# Designing a nanobody against an HPt domain

The target is an HPt (histidine phosphotransfer) domain-containing protein from an unclassified Bacteroidota bacterium. Its binding site lies mainly on two helical stretches, one close to the C-terminus. All structures and binding effects here are predicted by computation, not measured in a laboratory.

Target: MSTQEPKPYNLKKLSGFLGDDPQQVVEMIGLFLETIPPELVLLKENAARGCFDEVATIAHRIKPSLDVFDLQQAMKVIRTLELFSKDGATQREVPALVEELTVTLQYALKIMADELRH

Starting nanobody: QVQLQESGGGLVQPGGSLRLSCAASGLTVLDYLLSWYRQAPGKERELVATTNSSSSTTQYADSVKGRFTISRDNAKNTVSLQMNSLKPEDTAVYYCNLFSISGAQYYDYWGQGTQVTVSS

This is the structural model for those sequences.
Amino acid sequence: MSTQEPKPYNLKKLSGFLGDDPQQVVEMIGLFLETIPPELVLLKENAARGCFDEVATIAHRIKPSLDVFDLQQAMKVIRTLELFSKDGATQREVPALVEELTVTLQYALKIMADELRH
Amino acid sequence: QVQLQESGGGLVQPGGSLRLSCAASGLTVLDYLLSWYRQAPGKERELVATTNSSSSTTQYADSVKGRFTISRDNAKNTVSLQMNSLKPEDTAVYYCNLFSISGAQYYDYWGQGTQVTVSS
């Protein structure tokens, strides 16, 4: 029997927070799937326009959602994105970091969506 | 209209090789997360290989690592899976999948599948 790769997220933190209620976990996955893509669009738009204070604000706003799903790679990228957006010496790196975050989350979003469909 | 068509499946002996191809029309594969899934009889569909839009990050199921290689050809608008050292446990219908969250919308396209049978 083949072994699956570890998921890019885990549900232990969320499940504990929700009292191990599987239906509430499913609902929170659905909410995450619904809310994150619009935030990524806003990140891309603000990075392209050079609105780096808004990039930092958006990054800060979505971090709790990434943390609750224990999205460790996405957390690394978003912390760097927030930090670099606040410093003029690193702002030129921001569009590439937004792309890296998008790619990282796209994979996680796919695997989460697969779980909801079975 | 988006269409994905897999090809390259067939019957092969253990230790043999096959190359699956997925031809896409109505979209550009460059913009998508590209994956191969498989489904053996009586089992759930499982992820086999995936690669991101930049090809900088590629993931494989542990059961196929070192034997299978996912690749894309943007000029031909295709995704491929090179399968070496095939085992009977690799017998399944293989599906190509293209996924994107472009513009805050989900795009999740599946092919019709191609049968791979590994048997003496």

Numbering is sequential along each chain, with no antibody scheme. The binder's three loops, CDR1 to CDR3, and part of its framework face the target's Leu33 to Val41 and Thr102 to Arg117. Every mutation is made in the binder's parent sequence, meaning the best design so far.

## The CDR1 and CDR2 edge

Would the p.Leu30Asp, p.Asn52Ser variant bind the target less well than the starting sequence?

Result: No, it is predicted to bind better, and it becomes the parent sequence. Binder position 30 has no steady target contact before or after, while Ser52 only grazes the target's Val103, against which Asn52 rests. These contacts do not explain the gain, and neither mutation can be credited alone.

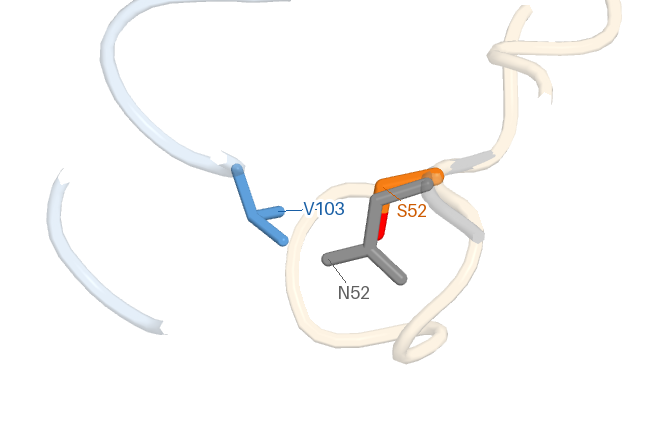
The p.Asn52Ser mutation beside target Val103, with the old side chain gray, the new one orange and target residues blue. Only one of the repeated predictions is pictured each time, with dashes for its possible hydrogen bonds; the text goes by what most predictions agree on, which may be fewer bonds.

## CDR3 and neighboring loops across the helices

Is the p.Ser54Ile, p.Phe99Glu variant a stronger or weaker binder than the parent sequence?

Result: Much weaker in the prediction, so the parent stays. No reliable bound arrangement emerges. In the parent, binder Ser54 merely brushes target Val103, whereas Phe99 lies against target Gln106, Leu109 and Lys110. Replacing that greasy ring with a charge is the likelier cause, though both mutations may contribute.

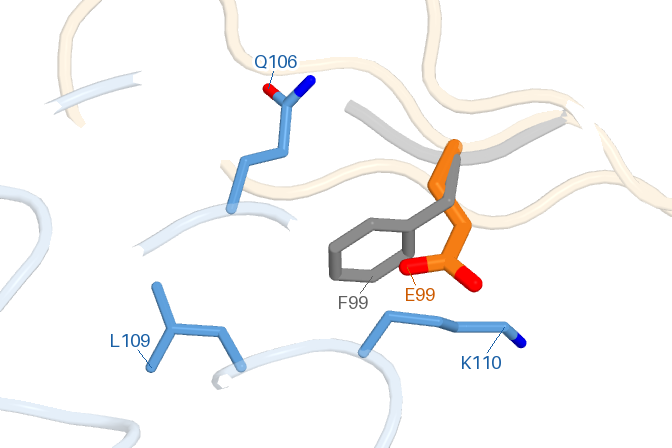
The p.Phe99Glu mutation, laid onto the parent's pose, with target Gln106, Leu109 and Lys110.

If p.Ile101Leu and p.Tyr106Phe went into the binder, would the complex be more or less stable?

Result: Less stable, as modelled, and both are dropped. Binder Leu101 keeps a backbone hydrogen bond to target Gln106, but its packing shifts from Gln106 and Leu109 to Pro37. Binder Phe106 still covers target Leu33 and Pro37 and adds Leu109, yet lacks the hydroxyl that bonds to Leu33's backbone. Either change could be responsible.

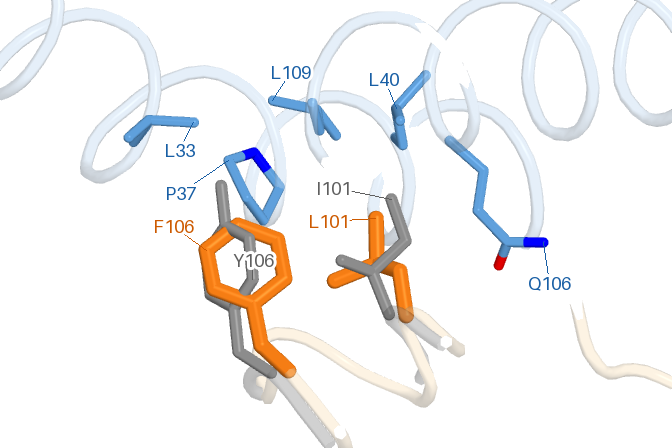
The p.Ile101Leu and p.Tyr106Phe mutations with target Leu33, Pro37, Leu40, Gln106 and Leu109.

How does the p.Leu33Ser, p.Tyr106Leu variant stack up against the parent sequence on binding?

Result: Far behind in the prediction, and it is discarded. The complex cannot be modelled with confidence. Serine gives up the bulk that binder Leu33 sets against target Tyr107 and Lys110. Leucine removes binder Tyr106's ring and hydroxyl from target Leu33 and Pro37. Losing both patches together may be too much.

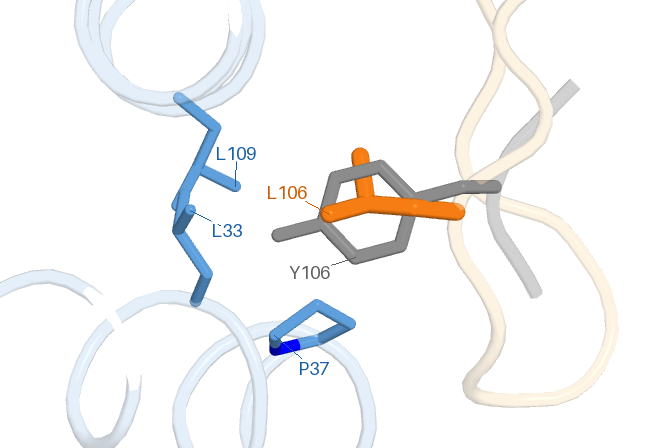
The p.Tyr106Leu mutation with target Leu33, Pro37 and Leu109.

Would the p.Asn97Gly variant bind less well than the parent sequence?

Result: Yes, far less well by prediction, so Asn97 stays. No dependable docking is found. The binder's Asn97 hydrogen-bonds to target Lys110, and glycine both removes that partner and may loosen the base of CDR3.

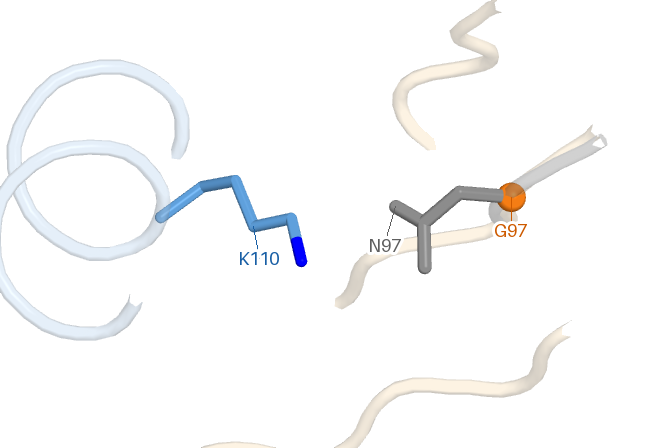
The p.Asn97Gly mutation, laid onto the parent's pose, with target Lys110.

Is the p.Gln105Gly variant a stronger or weaker binder than the parent sequence?

Result: Neither; it is predicted to be about on par, and the parent stays. Binder Gln105 has no steady contact, and glycine just skims target Pro37. The binder gains contacts with target Gln106 and Ala113, while its Thr57 leaves target Tyr107 and its Ala104 leaves Pro37 and Pro38. These shifts appear to cancel.

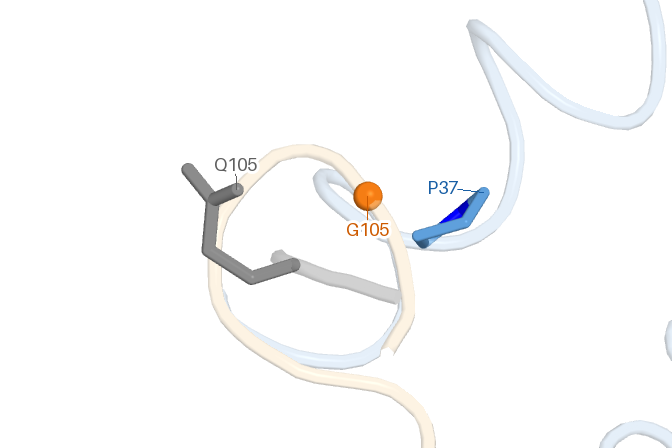
The p.Gln105Gly mutation with target Pro37.

If p.Asn97Ile went into the binder, would the complex be more or less stable?

Result: Much less stable, as computed, and it is rejected. The binder's placement is again uncertain. Isoleucine supplies bulk but, like glycine, has no side-chain group to hydrogen-bond with target Lys110. Together they suggest that this position needs polarity.

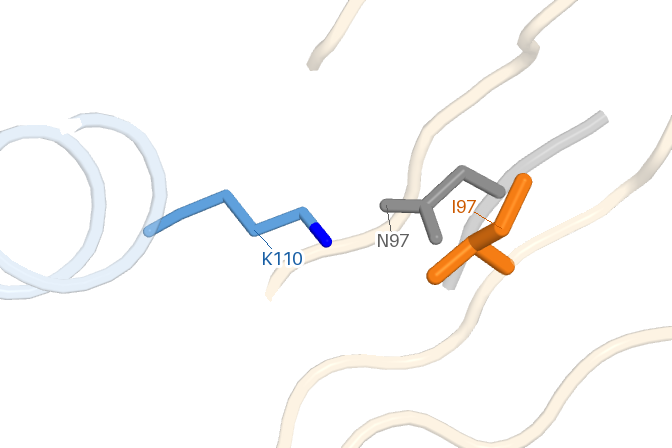
The p.Asn97Ile mutation with target Lys110.

How does the p.Phe99Tyr, p.Ala104Ser variant stack up against the parent sequence?

Result: Far behind on predicted binding, and neither mutation is kept. Binder Tyr99 retains the packing on target Gln106, Leu109 and Lys110, while Ser104 keeps target Pro38 but loses Pro37. Binder Thr57 also leaves target Tyr107, though binder Leu33 and Tyr106 gain packing. New hydroxyls may sit poorly against nonpolar surfaces, but the contacts hardly explain so large a drop.

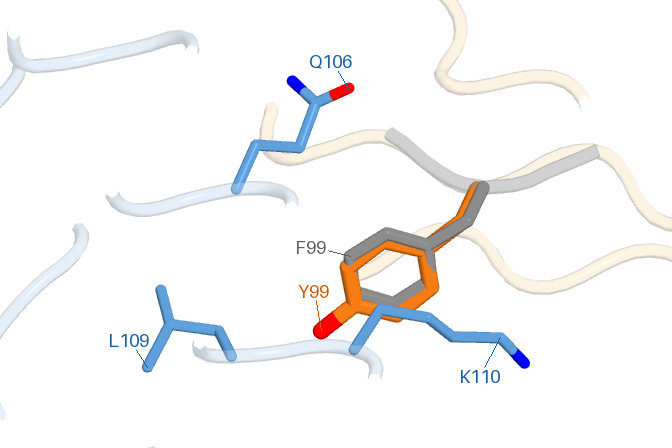
The p.Phe99Tyr mutation with target Gln106, Leu109 and Lys110.

Would the p.Gly103Pro, p.Asp108Lys variant bind less well than the parent sequence?

Result: Yes, predicted binding is far poorer, so the parent stays. No trustworthy complex emerges. Binder Asp108 forms salt bridges with target Lys110 and Arg117, which lysine would repel. Proline could also distort the loop where binder Gly103 grazes target Val41, so the blame cannot be assigned.

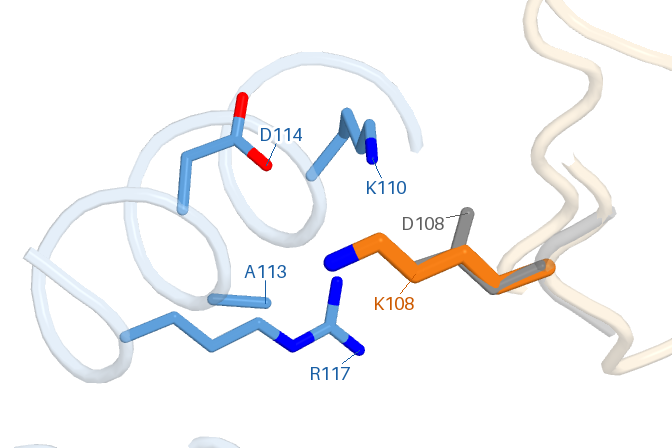
The p.Asp108Lys mutation, laid onto the parent's pose, with target Lys110, Ala113, Asp114 and Arg117.

## The target's helix from Val103 to Lys110

Is the p.Ser54Gly variant a stronger or weaker binder than the parent sequence?

Result: Neither; the model puts it about on par, and Ser54 stays. Its faint contact with target Val103 disappears, as does binder Thr57's packing on target Tyr107. Neither seems essential.

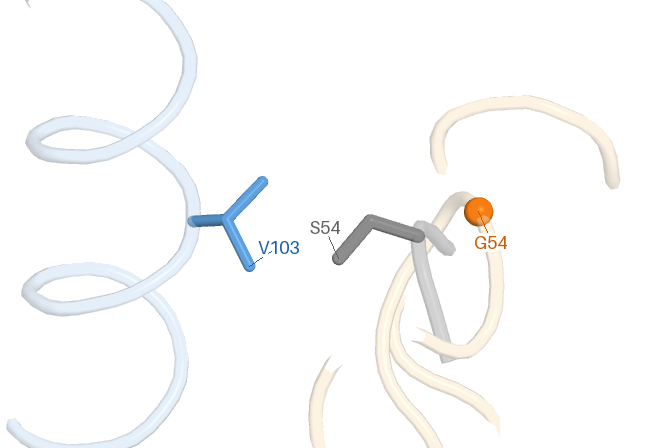
The p.Ser54Gly mutation with target Val103.

If p.Phe99Val went into the binder, would the complex be more or less stable?

Result: Far less stable in the prediction, so Phe99 stays. No convincing bound position is found. Valine is nonpolar but probably too short to span target Gln106, Leu109 and Lys110 as the ring does.

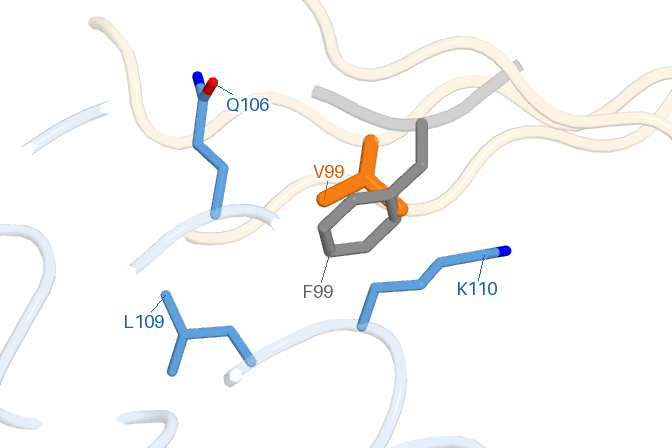
The p.Phe99Val mutation with target Gln106, Leu109 and Lys110.

How does the p.Asp31Ser, p.Tyr32Asp variant stack up against the parent sequence?

Result: Roughly level on predicted binding, and it is not carried forward. Both binder positions only brush target Gln106, before and after. Binder Leu33 gains packing there, while Ala104 leaves target Pro37. Hydrogen bonds from binder Ile101 to target Gln106 and from binder Tyr106 to target Leu33 also vanish, so these bonds may not be indispensable.

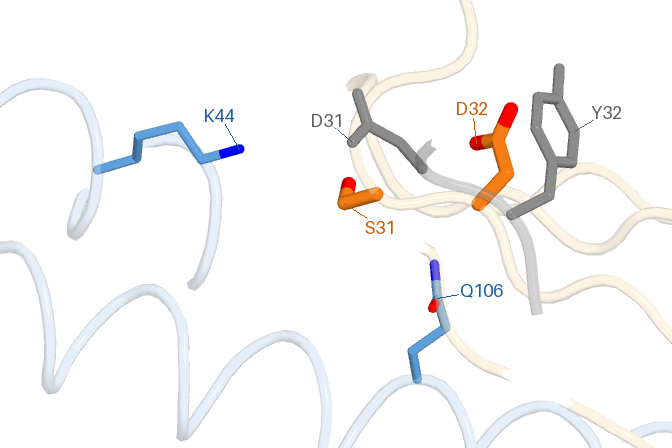
The p.Asp31Ser and p.Tyr32Asp mutations with target Lys44 and Gln106.

Would the p.Thr50Trp variant bind less well than the parent sequence?

Result: Yes, it is expected to bind far less well, and it is dropped. Tryptophan keeps threonine's packing on target Tyr107 and adds a hydrogen bond to it. However, binder Leu33, Thr57 and Ile101 lose contacts with target Lys110, Tyr107 and Gln106, respectively. The large ring probably displaces its neighbors.

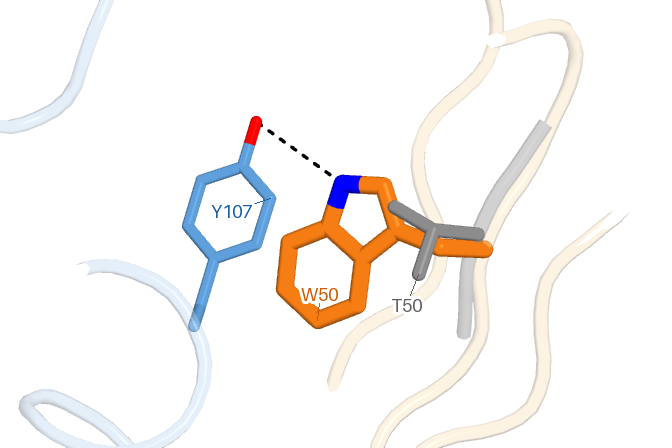
The p.Thr50Trp mutation with target Tyr107.

Is the p.Phe99Gly variant a stronger or weaker binder than the parent sequence?

Result: Much weaker, as modelled, and the parent stays. The docking is unreliable. Glycine leaves no side chain to cover target Gln106, Leu109 and Lys110, supporting the inference from valine that this position needs a large nonpolar group.

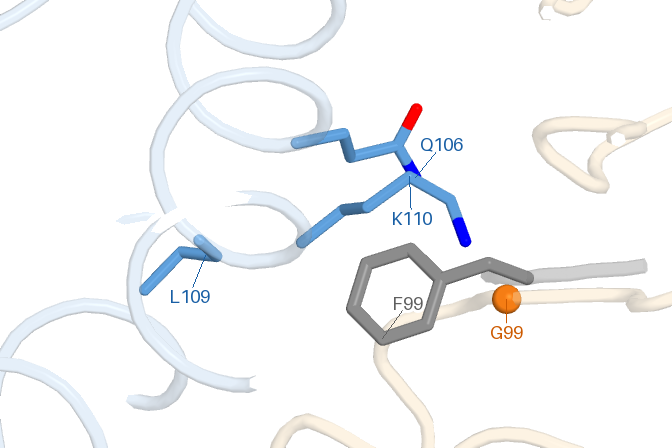
The p.Phe99Gly mutation with target Gln106, Leu109 and Lys110.

## Loops around the target's Gln106 and Pro37

If p.Ser100Thr went into the binder, would the complex be more or less stable?

Result: More stable by prediction, and this variant becomes the parent sequence. Threonine, like serine, only skims target Gln106. Yet the backbones of binder Asp31 and Ser53 now hydrogen-bond to Gln106 and binder Leu33 packs against it, while Ile101's backbone bond is lost. The added methyl may act indirectly, settling the loops around this glutamine.

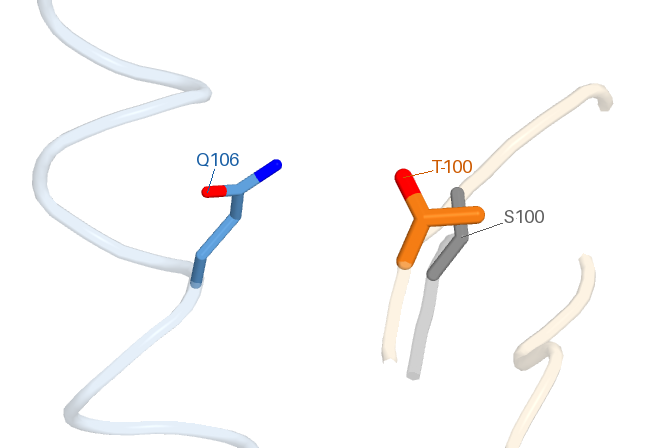
The p.Ser100Thr mutation with target Gln106.

How does the p.Gln105Ile variant stack up against the parent sequence?

Result: Roughly level in predicted affinity, so Gln105 stays. Glutamine grazes target Pro37, and isoleucine makes no steady contact. As with glycine, this binder side chain seems to matter little.

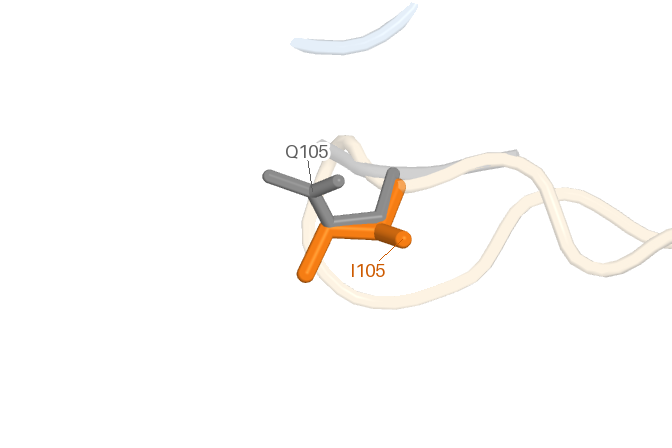
The p.Gln105Ile mutation, with no target residue close enough to draw.

Would the p.Ser56Arg, p.Tyr106Asn variant bind less well than the parent sequence?

Result: Yes, far less well in the model, and both are discarded. Binder Arg56 loses serine's slight contact with target Val103. Binder Asn106 scarcely reaches target Leu33 and Pro37, giving up tyrosine's hydrogen bond and its packing on those residues and Leu109. Bonds to target Gln106 also switch from binder Asp31 and Ser53 to Thr100 and Ile101. The missing ring is a plausible cause, but it is not isolated.

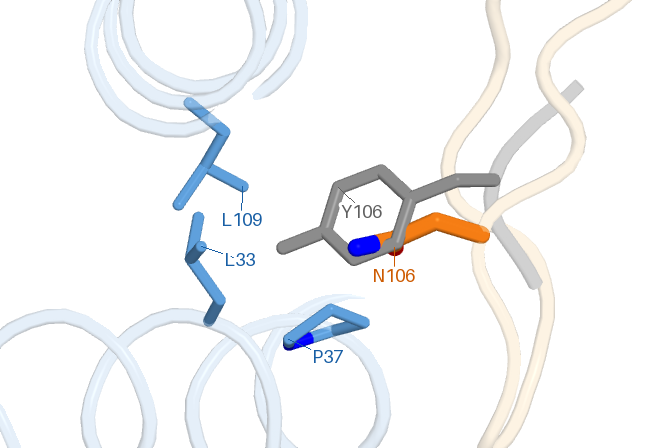
The p.Tyr106Asn mutation with target Leu33, Pro37 and Leu109.

Is the p.Ser52Thr variant a stronger or weaker binder than the parent sequence?

Result: Neither; computed binding is about on par, and Ser52 stays. Serine brushes target Val103 and Gln106, while threonine rests more firmly on Val103. Closer packing here apparently adds little.

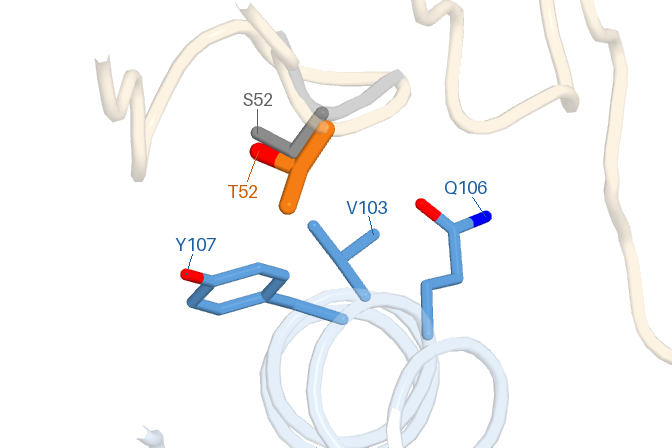
The p.Ser52Thr mutation with target Val103, Gln106 and Tyr107.

If p.Ile101Val went into the binder, would the complex be more or less stable?

Result: More stable, as predicted, and the mutation is kept. Valine preserves packing on target Pro37 and Leu109, while both it and binder Phe99 stop packing against target Gln106. The shorter side chain may ease crowding, though the contacts alone do not explain the gain.

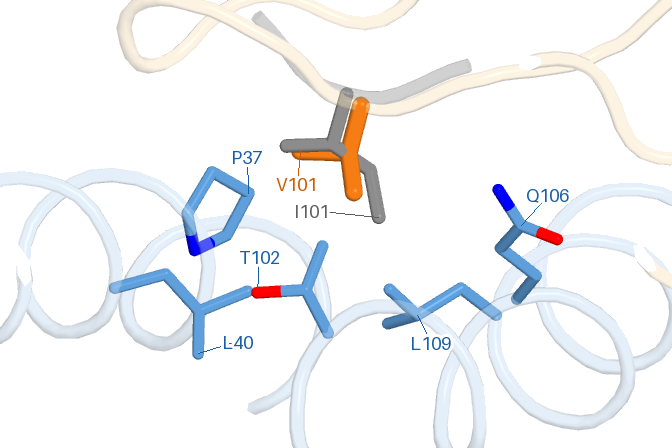
The p.Ile101Val mutation with target Pro37, Leu40, Thr102, Gln106 and Leu109.

## The whole interface

The best design carries p.Leu30Asp, p.Asn52Ser, p.Ser100Thr and p.Ile101Val. It is predicted to bind far better than the starting nanobody, with a confidently modelled interface.

Final nanobody: QVQLQESGGGLVQPGGSLRLSCAASGLTVDDYLLSWYRQAPGKERELVATTSSSSSTTQYADSVKGRFTISRDNAKNTVSLQMNSLKPEDTAVYYCNLFTVSGAQYYDYWGQGTQVTVSS

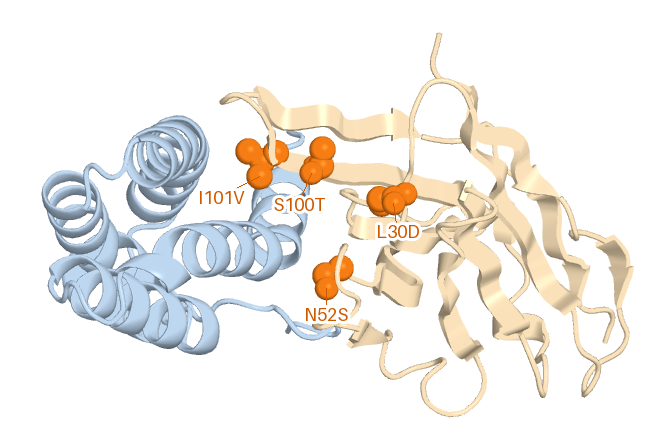
The final complex, with the target pale blue, the binder pale orange and side chains that differ from the start as orange spheres.

The predictions favor nonpolar cover over the target's Leu33, Pro37, Pro38, Leu109 and the stem of Lys110. On the binder, that means phenylalanine at 99, compact valine at 101 and alanine at 104. Tyrosine at 106 also looks preferred, although it is only ever replaced alongside another mutation.

Around the target's Lys110, they favor polar partners: binder Asp108 for a salt bridge, and Asn97, whose replacement is costly even though its hydrogen bond is not evident in the final model. Binder Tyr37, which is never varied, packs here and bonds to target Asp114. Target Gln106 takes hydrogen bonds from binder Asp31 and Ser53, apparently helped by Thr100, while target Tyr107 meets binder Leu33, Thr50, Thr57 and Gln59.

Binder positions 52, 54 and 105 tolerate some change. The predictions argue against shrinking Phe99, stripping polarity from position 97 or putting a bulky ring at 50 and, less certainly, against a positive charge at 108.